# Shaping a minibinder for a radical SAM-linked protein

The surface covered in this tutorial is a stretch of beta strands and neighboring loops on a radical SAM-linked protein from Caldanaerobius. It mixes aromatic, aliphatic and charged side chains.

The target sequence: MRLRIKFEKKGDMRYISHLDLMRTISRAIRRALLPIAYTQGFNPQPKISVALPLTLGYTSDGEYMDMELIEDLPLAEVISRLNDQLPDGLKIKQCIRIENINTSLMALIRFALYGITFEDIDKEKLMEAIQELMNNDTVLVKKNTKSGIKEVNIRPDIVKLYLEENTLFALVSAGSQRNLNPDLVLNALDIRYKGIKSKVVNINRFDMYDENMRTPFEV

The starting 68-residue binder: RKLTDKEQDKMFKEFIKALRKVLKRRKKLDDDDDDDDGDDDDDGSERNQRAEQIFRERLREFFRALNQ

The predicted pose of the binder on its target:
Amino acid sequence: MRLRIKFEKKGDMRYISHLDLMRTISRAIRRALLPIAYTQGFNPQPKISVALPLTLGYTSDGEYMDMELIEDLPLAEVISRLNDQLPDGLKIKQCIRIENINTSLMALIRFALYGITFEDIDKEKLMEAIQELMNNDTVLVKKNTKSGIKEVNIRPDIVKLYLEENTLFALVSAGSQRNLNPDLVLNALDIRYKGIKSKVVNINRFDMYDENMRTPFEV
Amino acid sequence: RKLTDKEQDKMFKEFIKALRKVLKRRKKLDDDDDDDDGDDDDDGSERNQRAEQIFRERLREFFRALNQ
């Protein structure tokens, strides 16, 4: 039986790395006595895949993973057993049974919705910076790459920006082919609103979507 | 027929409003103790279902606007 799971990552769990997240989930599966399938080879690993790693320090309402069980269990029982073994800040929200398809969960992802929450901002100044950013076809920011620092045009990866109260909602490209980290959006805004990055309280990923703006549960 | 950027922005705004309403209701359900008054659960459950439906409708509308 193959499962797709939506979970949140909040509180102190925002500070664990992707590797530590995988270790934490694997331990919870063992302690929950879930009949997880393992890879073959000399160092078998639980058959688990996470859709998209979350940047260290970000929170999320909508992380996704797939797992394979060697026997069928009620979905509600899978949820309750996992949640009983997960630390505060990691919580299984939903679980569905999926058909066996060769497309990886990570390969599905094309977009992510983030919220960047600020404190102590000049909202009119931020709105002007956002409008300038979105009105240009080219938005160059510096990015550290394997071959050094490069200027990259991030504008094609910004689908929509919308400021509501103190939270900037950003719909951006995400996934293995194209991925825009919200920190680069902040770098672009800092050109016109110098110091805006120091005003960030939190960055949250609300959900992620395929090329048709469907969640991984709707595909 | 292709929608303007302003029309797409309006749909994105409505999608975000619907999303925030859903998230607020989900948080309230997670934070409530089991000893809350049960009489409000029927109205709250129906409002939660409507909020989820509105959210899905706004997402579909926004997606159509992006792909036209």
């Amino acid at each position: 039986m193959r499962l797709r799971i939506k979970f949140e990552k909040k509180g102190d769990m925002r500070y664990i790395s992707h590797l530590d997240l995988m270790r934490t989930i694997s331990r919870a599966i063992r302690r929950a006595l879930l009949p997880i399938a393992y890879t073959q080879g000399f160092n078998p690993q639980p058959k688990i895949s996470v859709a998209l790693p979350l940047t260290l320090g970000y929170t999320s309402d909508g992380e996704y993973m797939d797992m394979e069980l060697i026997e069928d269990l009620p979905l509600a029982e899978v949820i309750s057993r996992l949640n009983d073994q997960l630390p505060d800040g990691l919580k299984i929200k939903q679980c569905i049974r999926i058909e066996n398809i060769n497309t990886s969960l990570m390969a599905l992802i094309r977009f992510a919705l983030y919220g960047i929450t600020f404190e102590d901002i000049d909202k009119e100044k931020l709105m002007e910076a956002i409008q300038e950013l979105m009105n240009n076809d080219t938005v160059l920011v510096k990015k550290n790459t394997k071959s050094g620092i490069k200027e990259v045009n991030i504008r094609p990866d910004i689908v929509k920006l919308y400021l509501e109260e103190n939270t900037l909602f950003a719909l951006v490209s995400a996934g293995s082919q194209r991925n825009l980290n919200p920190d680069l959006v902040l770098n672009a805004l800092d050109i016109r609103y110098k110091g805006i990055k120091s005003k960030v309280v939190n960055i949250n990923r609300f959900d992620m979507y395929d090329e048709n703006m469907r969640t991984p549960f709707e595909v | 027929r292709k929608l303007t950027d302003k029309e797409q922005d309006k749909m994105f705004k409505e999608f975000i409003k619907a999303l925030r309403k859903v998230l607020k209701r989900r948080k309230k359900l997670d934070d409530d103790d089991d000893d809350d008054d049960g009489d409000d659960d029927d109205d709250g459950s129906e409002r939660n279902q409507r909020a989820e439906q509105i959210f899905r409708e706004r997402l579909r509308e926004f997606f159509r606007a992006l792909n036209q």

All structures and outcomes here are predictions, with no binding measurements behind them. Each step changes binder residues in the baseline, the best design so far, and is judged against it.

## D5L + N48V + F55H

The starting binder has no reliable placement on the target, so what comes of adding leucine to helix 1 and valine and histidine to helix 2?

The result is a large predicted gain, and this becomes the baseline. L5 grazes target N135 and K160, H55 grazes target Y209, and V48 finds no lasting partner. Such faint contacts do not explain the gain.

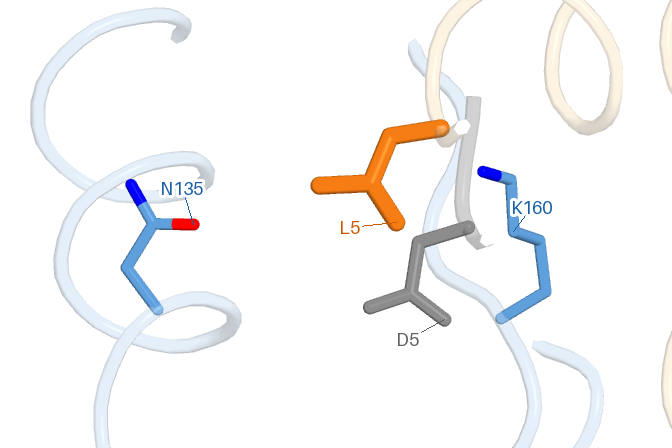
D5L beside target N135 and K160, with the old side chain gray, the new one orange and target residues blue. Only one of the repeated predictions is pictured each time, with dashes for its possible hydrogen bonds; the text follows the consensus of the predictions, so the two can differ.

## F15L + L23V + F63D

Binder F15 rests on target L113, L23 on target D61 and F206, and F63 on target N212 and M213. What if two shrink and the third turns acidic?

The calculation strongly disfavors this and cannot place the binder reliably. Less nonpolar surface and a charge beside methionine are both plausible causes.

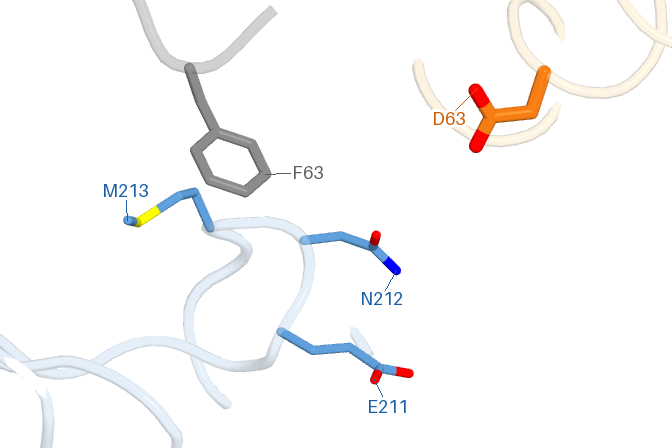
F63D overlaid on the baseline pose, near target E211, N212 and M213.

## L5I + F15Y + L23W

L5 skims target N135 and K160, while F15 and L23 meet target L113, D61 and F206. How do an isomer and two larger side chains fare?

A large predicted loss follows. The binder shifts: W23 meets target Y15, L56 and G57, I5 brushes target R27 and R31, and the binder's own Y15 has no lasting contact. Links to target Q94 and K91 vanish. The added bulk may not fit the earlier arrangement.

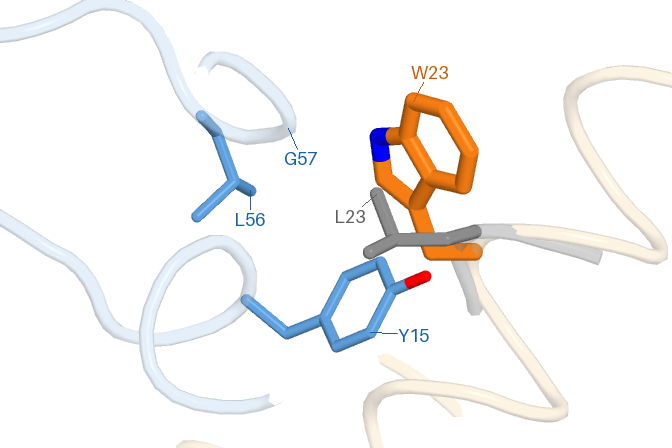
L23W with target Y15, L56 and G57, the old binder overlaid on the new pose.

## F12Y + F15G + F63S

F12 lies against target K160, Y162 and L171, with F15 on target L113 and F63 on target N212 and M213. What happens when one ring gains a hydroxyl and two are removed?

This step is heavily disfavored, leaving no dependable pose. Removing the rings probably strips away nonpolar contact, and glycine may also loosen helix 1.

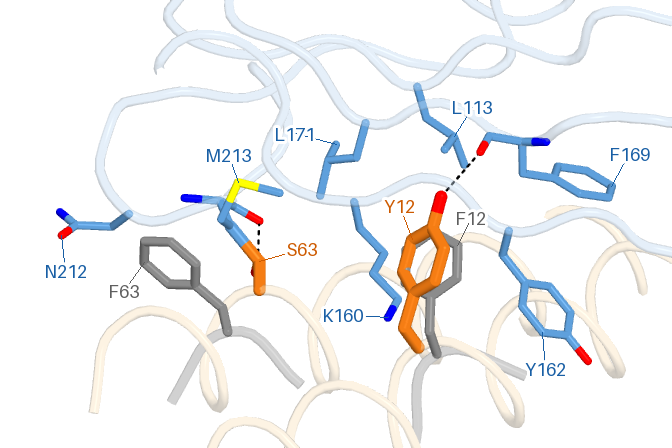
F12Y and F63S among target residues including K160, Y162, L171 and M213.

## I16V + R58K + F63Y

I16 touches target F169, R58 has no regular partner, and F63 meets target N212 and M213. Do three conservative changes matter?

They bring a predicted gain and are carried forward. V16 reaches target Y162 as well as F169, and Y63 lies against target F111, V159 and M213. Binder L5, Q8 and D9 add contacts with target M134, K160 and Y162, respectively. Helix 1 may sit more snugly, though no single change can take the credit.

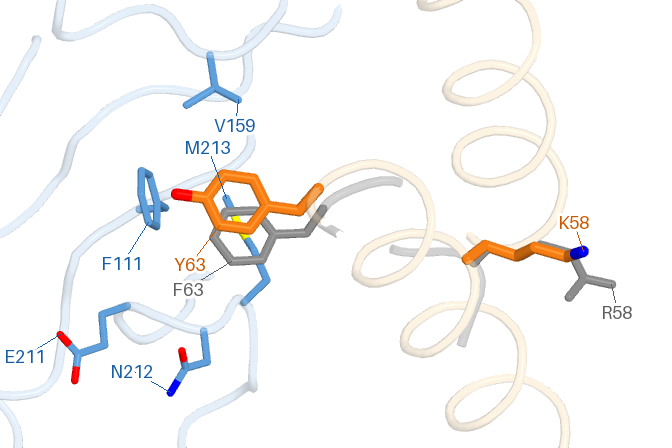
F63Y and R58K, with target F111, V159, N212 and M213.

## K13T + D30Y

K13 leans on target Y162, and D30 forms salt bridges with target K91 and K93. What does removing both binder charges do?

The predicted loss is large. T13 still meets target Y162, but Y30 only brushes target K91, and the contacts just gained by binder L5, Q8 and D9 disappear. The missing salt bridges are a likely cause.

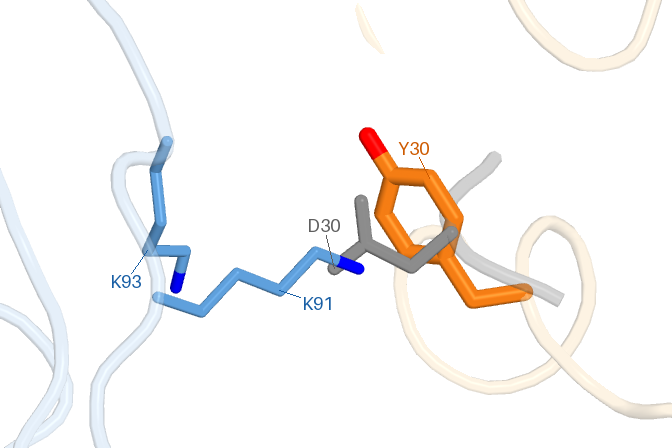
D30Y beside target K91 and K93.

## F12L + L23A + L59K

F12 covers target K160, Y162 and L171, L23 meets target D61 and F206, and L59 lies on target Y209 and M213. How are two smaller side chains and a lysine received?

They are strongly disfavored, and the binder's position becomes uncertain. Thinning several hydrophobic contacts at once probably leaves too little to hold it.

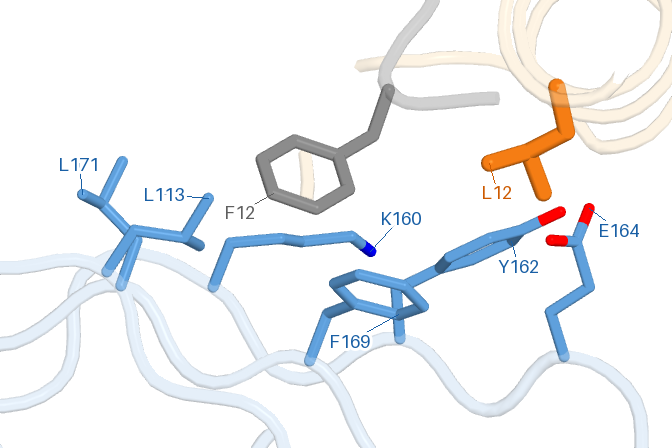
F12L overlaid on the baseline pose, near target L113, K160, Y162 and L171.

## R26Q + S45M

R26 hydrogen-bonds to target Q94 but sits near the like charge of target K6, while S45 has no lasting contact. What do glutamine and methionine offer?

The prediction hardly moves, so the baseline stays. Q26 rests against target K93, and M45 remains unengaged. Binder E52 gains a hydrogen bond to target Q94 as D30 loses its bridge to target K93, so the effects may cancel.

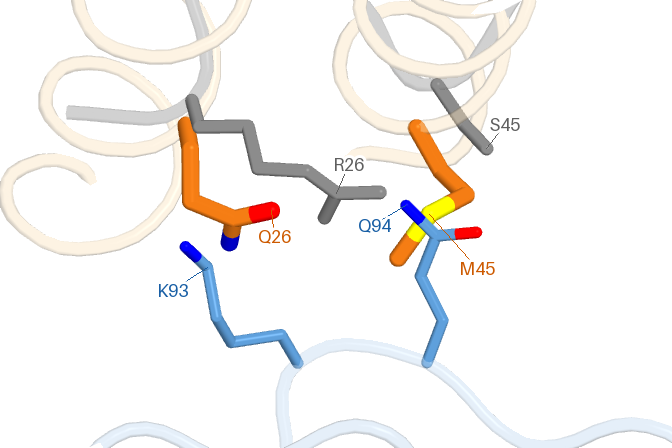
R26Q and S45M, with target K93 and Q94.

## D9S + R20K + R26Y

D9 pairs with target K160 and touches Y162, R20 pairs with target E164, and R26 bonds to target Q94. What follows from changing these polar residues of helix 1?

A large loss is predicted, with no trustworthy pose. Lysine keeps the charge at position 20, so the lost acid or the new ring seems the likelier cause.

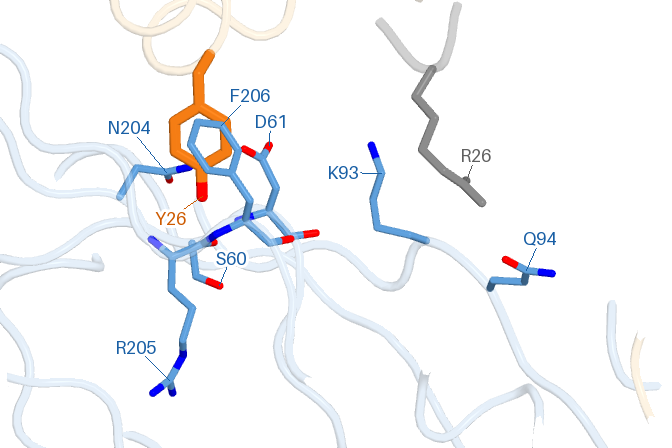
R26Y overlaid on the baseline pose, near target D61, K93, Q94 and F206.

## F12D + F15Y + Y63S

F12 sits on target K160, Y162 and L171, F15 on target L113, and Y63 on target F111, V159 and M213. What if all three become more polar?

The calculation weighs heavily against it and settles on no clear placement. Burying aspartate is probably costly, and serine cannot cover the area of a ring.

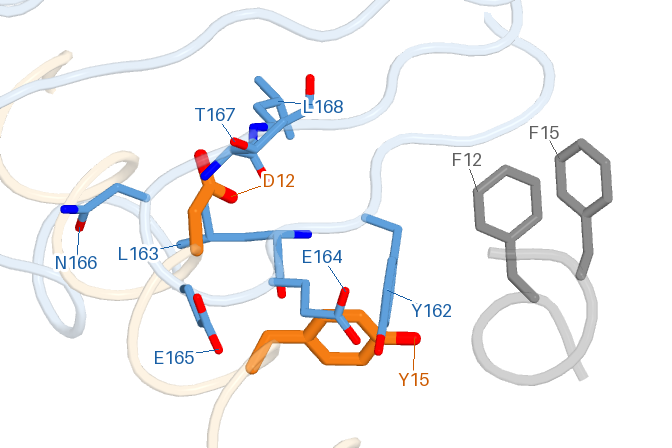
F12D and F15Y overlaid on the baseline pose, beside target Y162 through L168.

## D30G + L66Y

D30 bridges to target K91 and K93, while L66 just reaches target V159. How does glycine at one site balance against tyrosine at the other?

The balance is a large predicted loss. Binder Y66 and F62 both settle against target V159, but G30 scarcely reaches target K91. As with D30Y, losing the acid is a likely cause, and glycine may weaken the helix too.

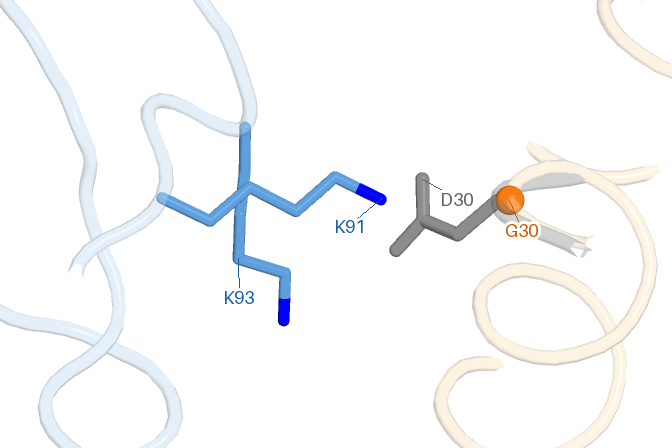
D30G beside target K91 and K93.

## E52D + L59R

E52 brushes target Q94, and L59 rests on target Y209 and M213. What comes of a shorter acid and an arginine?

The calculation favors the pair, and both enter the baseline. D52 has no regular partner. R59 keeps leucine's contacts, hydrogen-bonds to the backbone of target M213 and forms a salt bridge with target E218. Binder F12 gains target L113, and F15 gains target Y209 and M213, while binder L5, D9 and R26 lose contacts. Arginine's long stem and charged tip appear to suit this site, but its effect is not isolated.

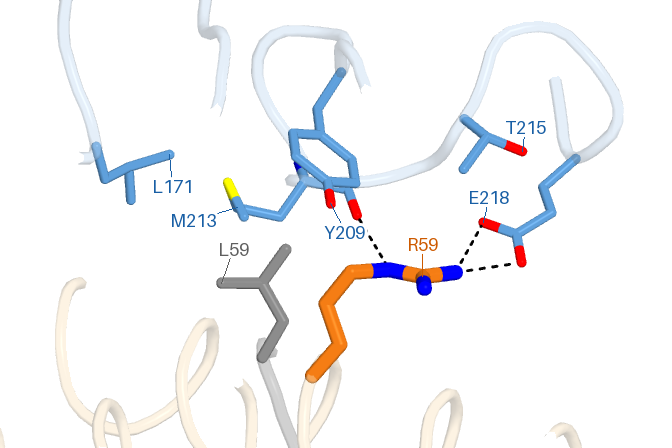
L59R among target Y209, M213, T215 and E218.

## F62E + Y63W

F62 lies against target K160, L171 and M213, while Y63 now touches target M213 and hydrogen-bonds to target N212. How do an acid and a larger ring compare?

They give a large predicted loss and no reliable pose. Glutamate probably suits the nonpolar neighbors poorly, and tryptophan may crowd the loop.

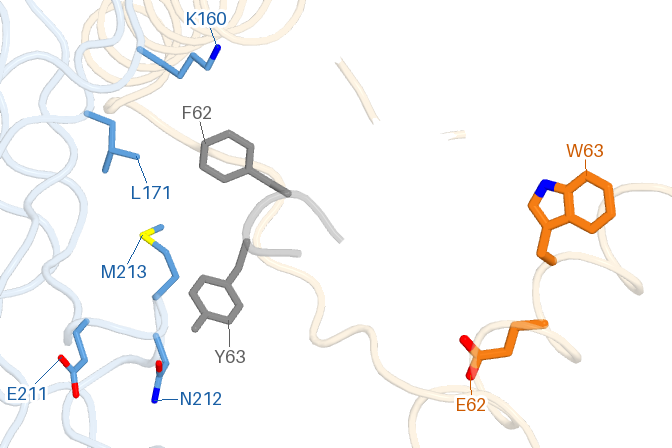
Y63W and F62E overlaid on the baseline pose, near target K160, L171, N212 and M213.

## L19I + R20Y + R59K

L19 touches target F206, R20 meets target E164 and F169, and R59 engages target Y209, M213 and E218. What do isoleucine, tyrosine and lysine make of these sites?

The combination is strongly disfavored. I19 only grazes target L113, F206 and Y209, and Y20 keeps target F169 but loses the salt bridge. K59 retains both polar links, though it no longer nestles against target M213. Looser packing and the lost bridge may share the blame.

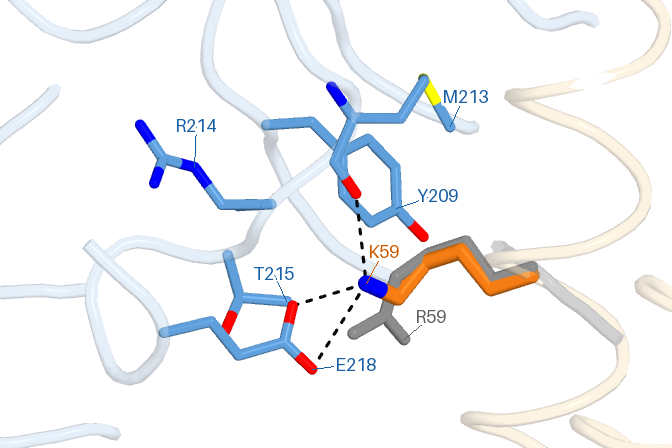
R59K beside target Y209, M213 and E218.

## R20K + R59L

R20 pairs with target E164 beside F169, and R59 with target E218 beside Y209 and M213. What if the first becomes lysine and the second returns to leucine?

The prediction is about level, and the baseline is kept. K20 preserves arginine's contacts, while L59 rests on target Y209 and M213 without the polar links. Those links thus seem dispensable here, perhaps because binder R56 and R60 pick up contacts with target E218 and M213.

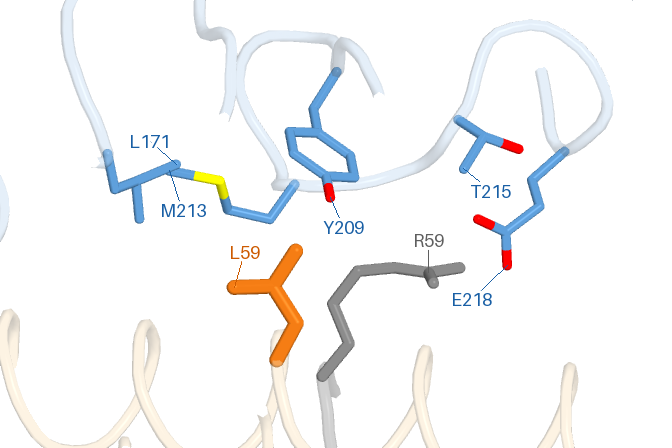
R59L among target L171, Y209, M213 and E218.

## R56H + R59W

R56 skims target E218, and R59 spans target Y209, M213 and E218. What happens with rings in place of both arginines?

A large loss is computed, and the placement becomes uncertain. Tryptophan may be too broad for a site that accepts leucine and arginine, although histidine could contribute.

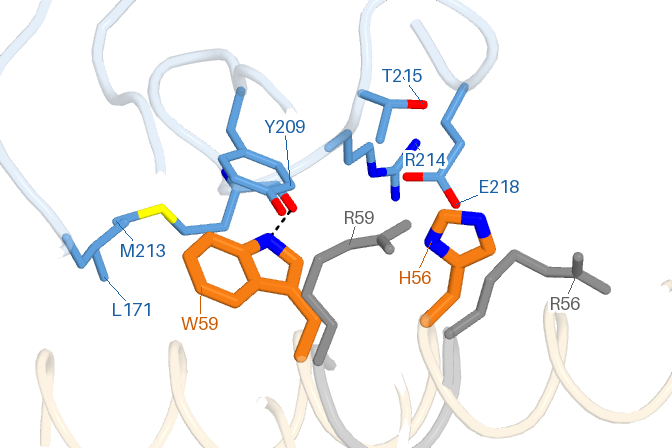
R59W and R56H near target Y209, M213 and E218.

## K10V + E46A + Q68A

Binder K10 in helix 1, E46 in helix 2 and Q68 at the chain's end have no lasting target contact. Does making them nonpolar matter?

The calculation sees essentially no difference, and the changes are not kept. The new side chains also stay clear of the target, which probably explains the tie.

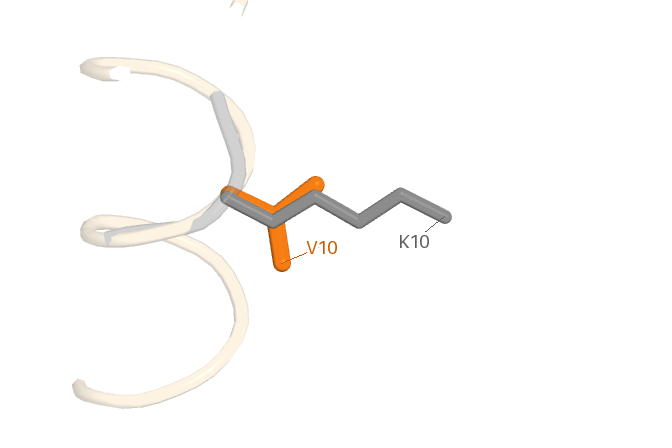
K10V, with no target residue near enough to draw.

## The resulting design

The best design carries D5L + I16V + N48V + E52D + F55H + R58K + L59R + F63Y, a large predicted gain over the start, with a confidently modelled interface.

Its sequence: RKLTLKEQDKMFKEFVKALRKVLKRRKKLDDDDDDDDGDDDDDGSERVQRADQIHREKRREFYRALNQ

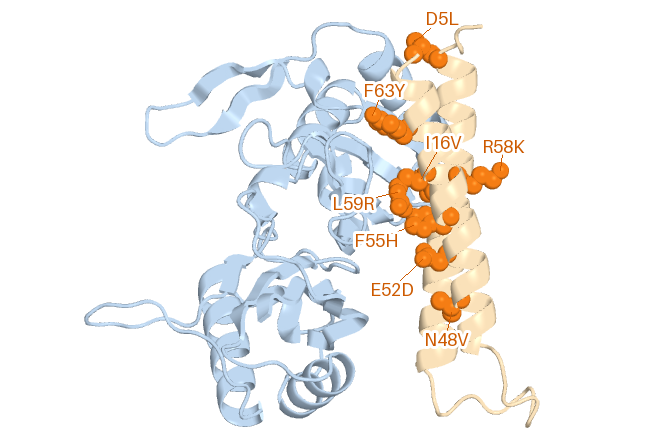
The final complex, with the target pale blue, the binder pale orange and side chains that differ from the start as orange spheres.

The predictions favor a hydrophobic center built from both helices. In helix 1, F12 covers target L113, K160, Y162 and L171, and F15 meets target Y209 and M213. Aliphatic V16 sits on target Y162 and F169, with L19 and L23 on target F206. Helix 2 sets aromatic F62 and Y63 around target M213, with arginine or leucine at position 59 against target Y209.

Around that center they favor complementary charges: an acid at binder position 30 for target K91 and K93, another at 9 for target K160, and arginine or lysine at 20 for target E164.

They disfavor designs that shrink the central rings or replace them with acids, put tryptophan at 23, 59 or 63, or remove the acid at 30. Because every step combines changes, these preferences for single positions remain inferences.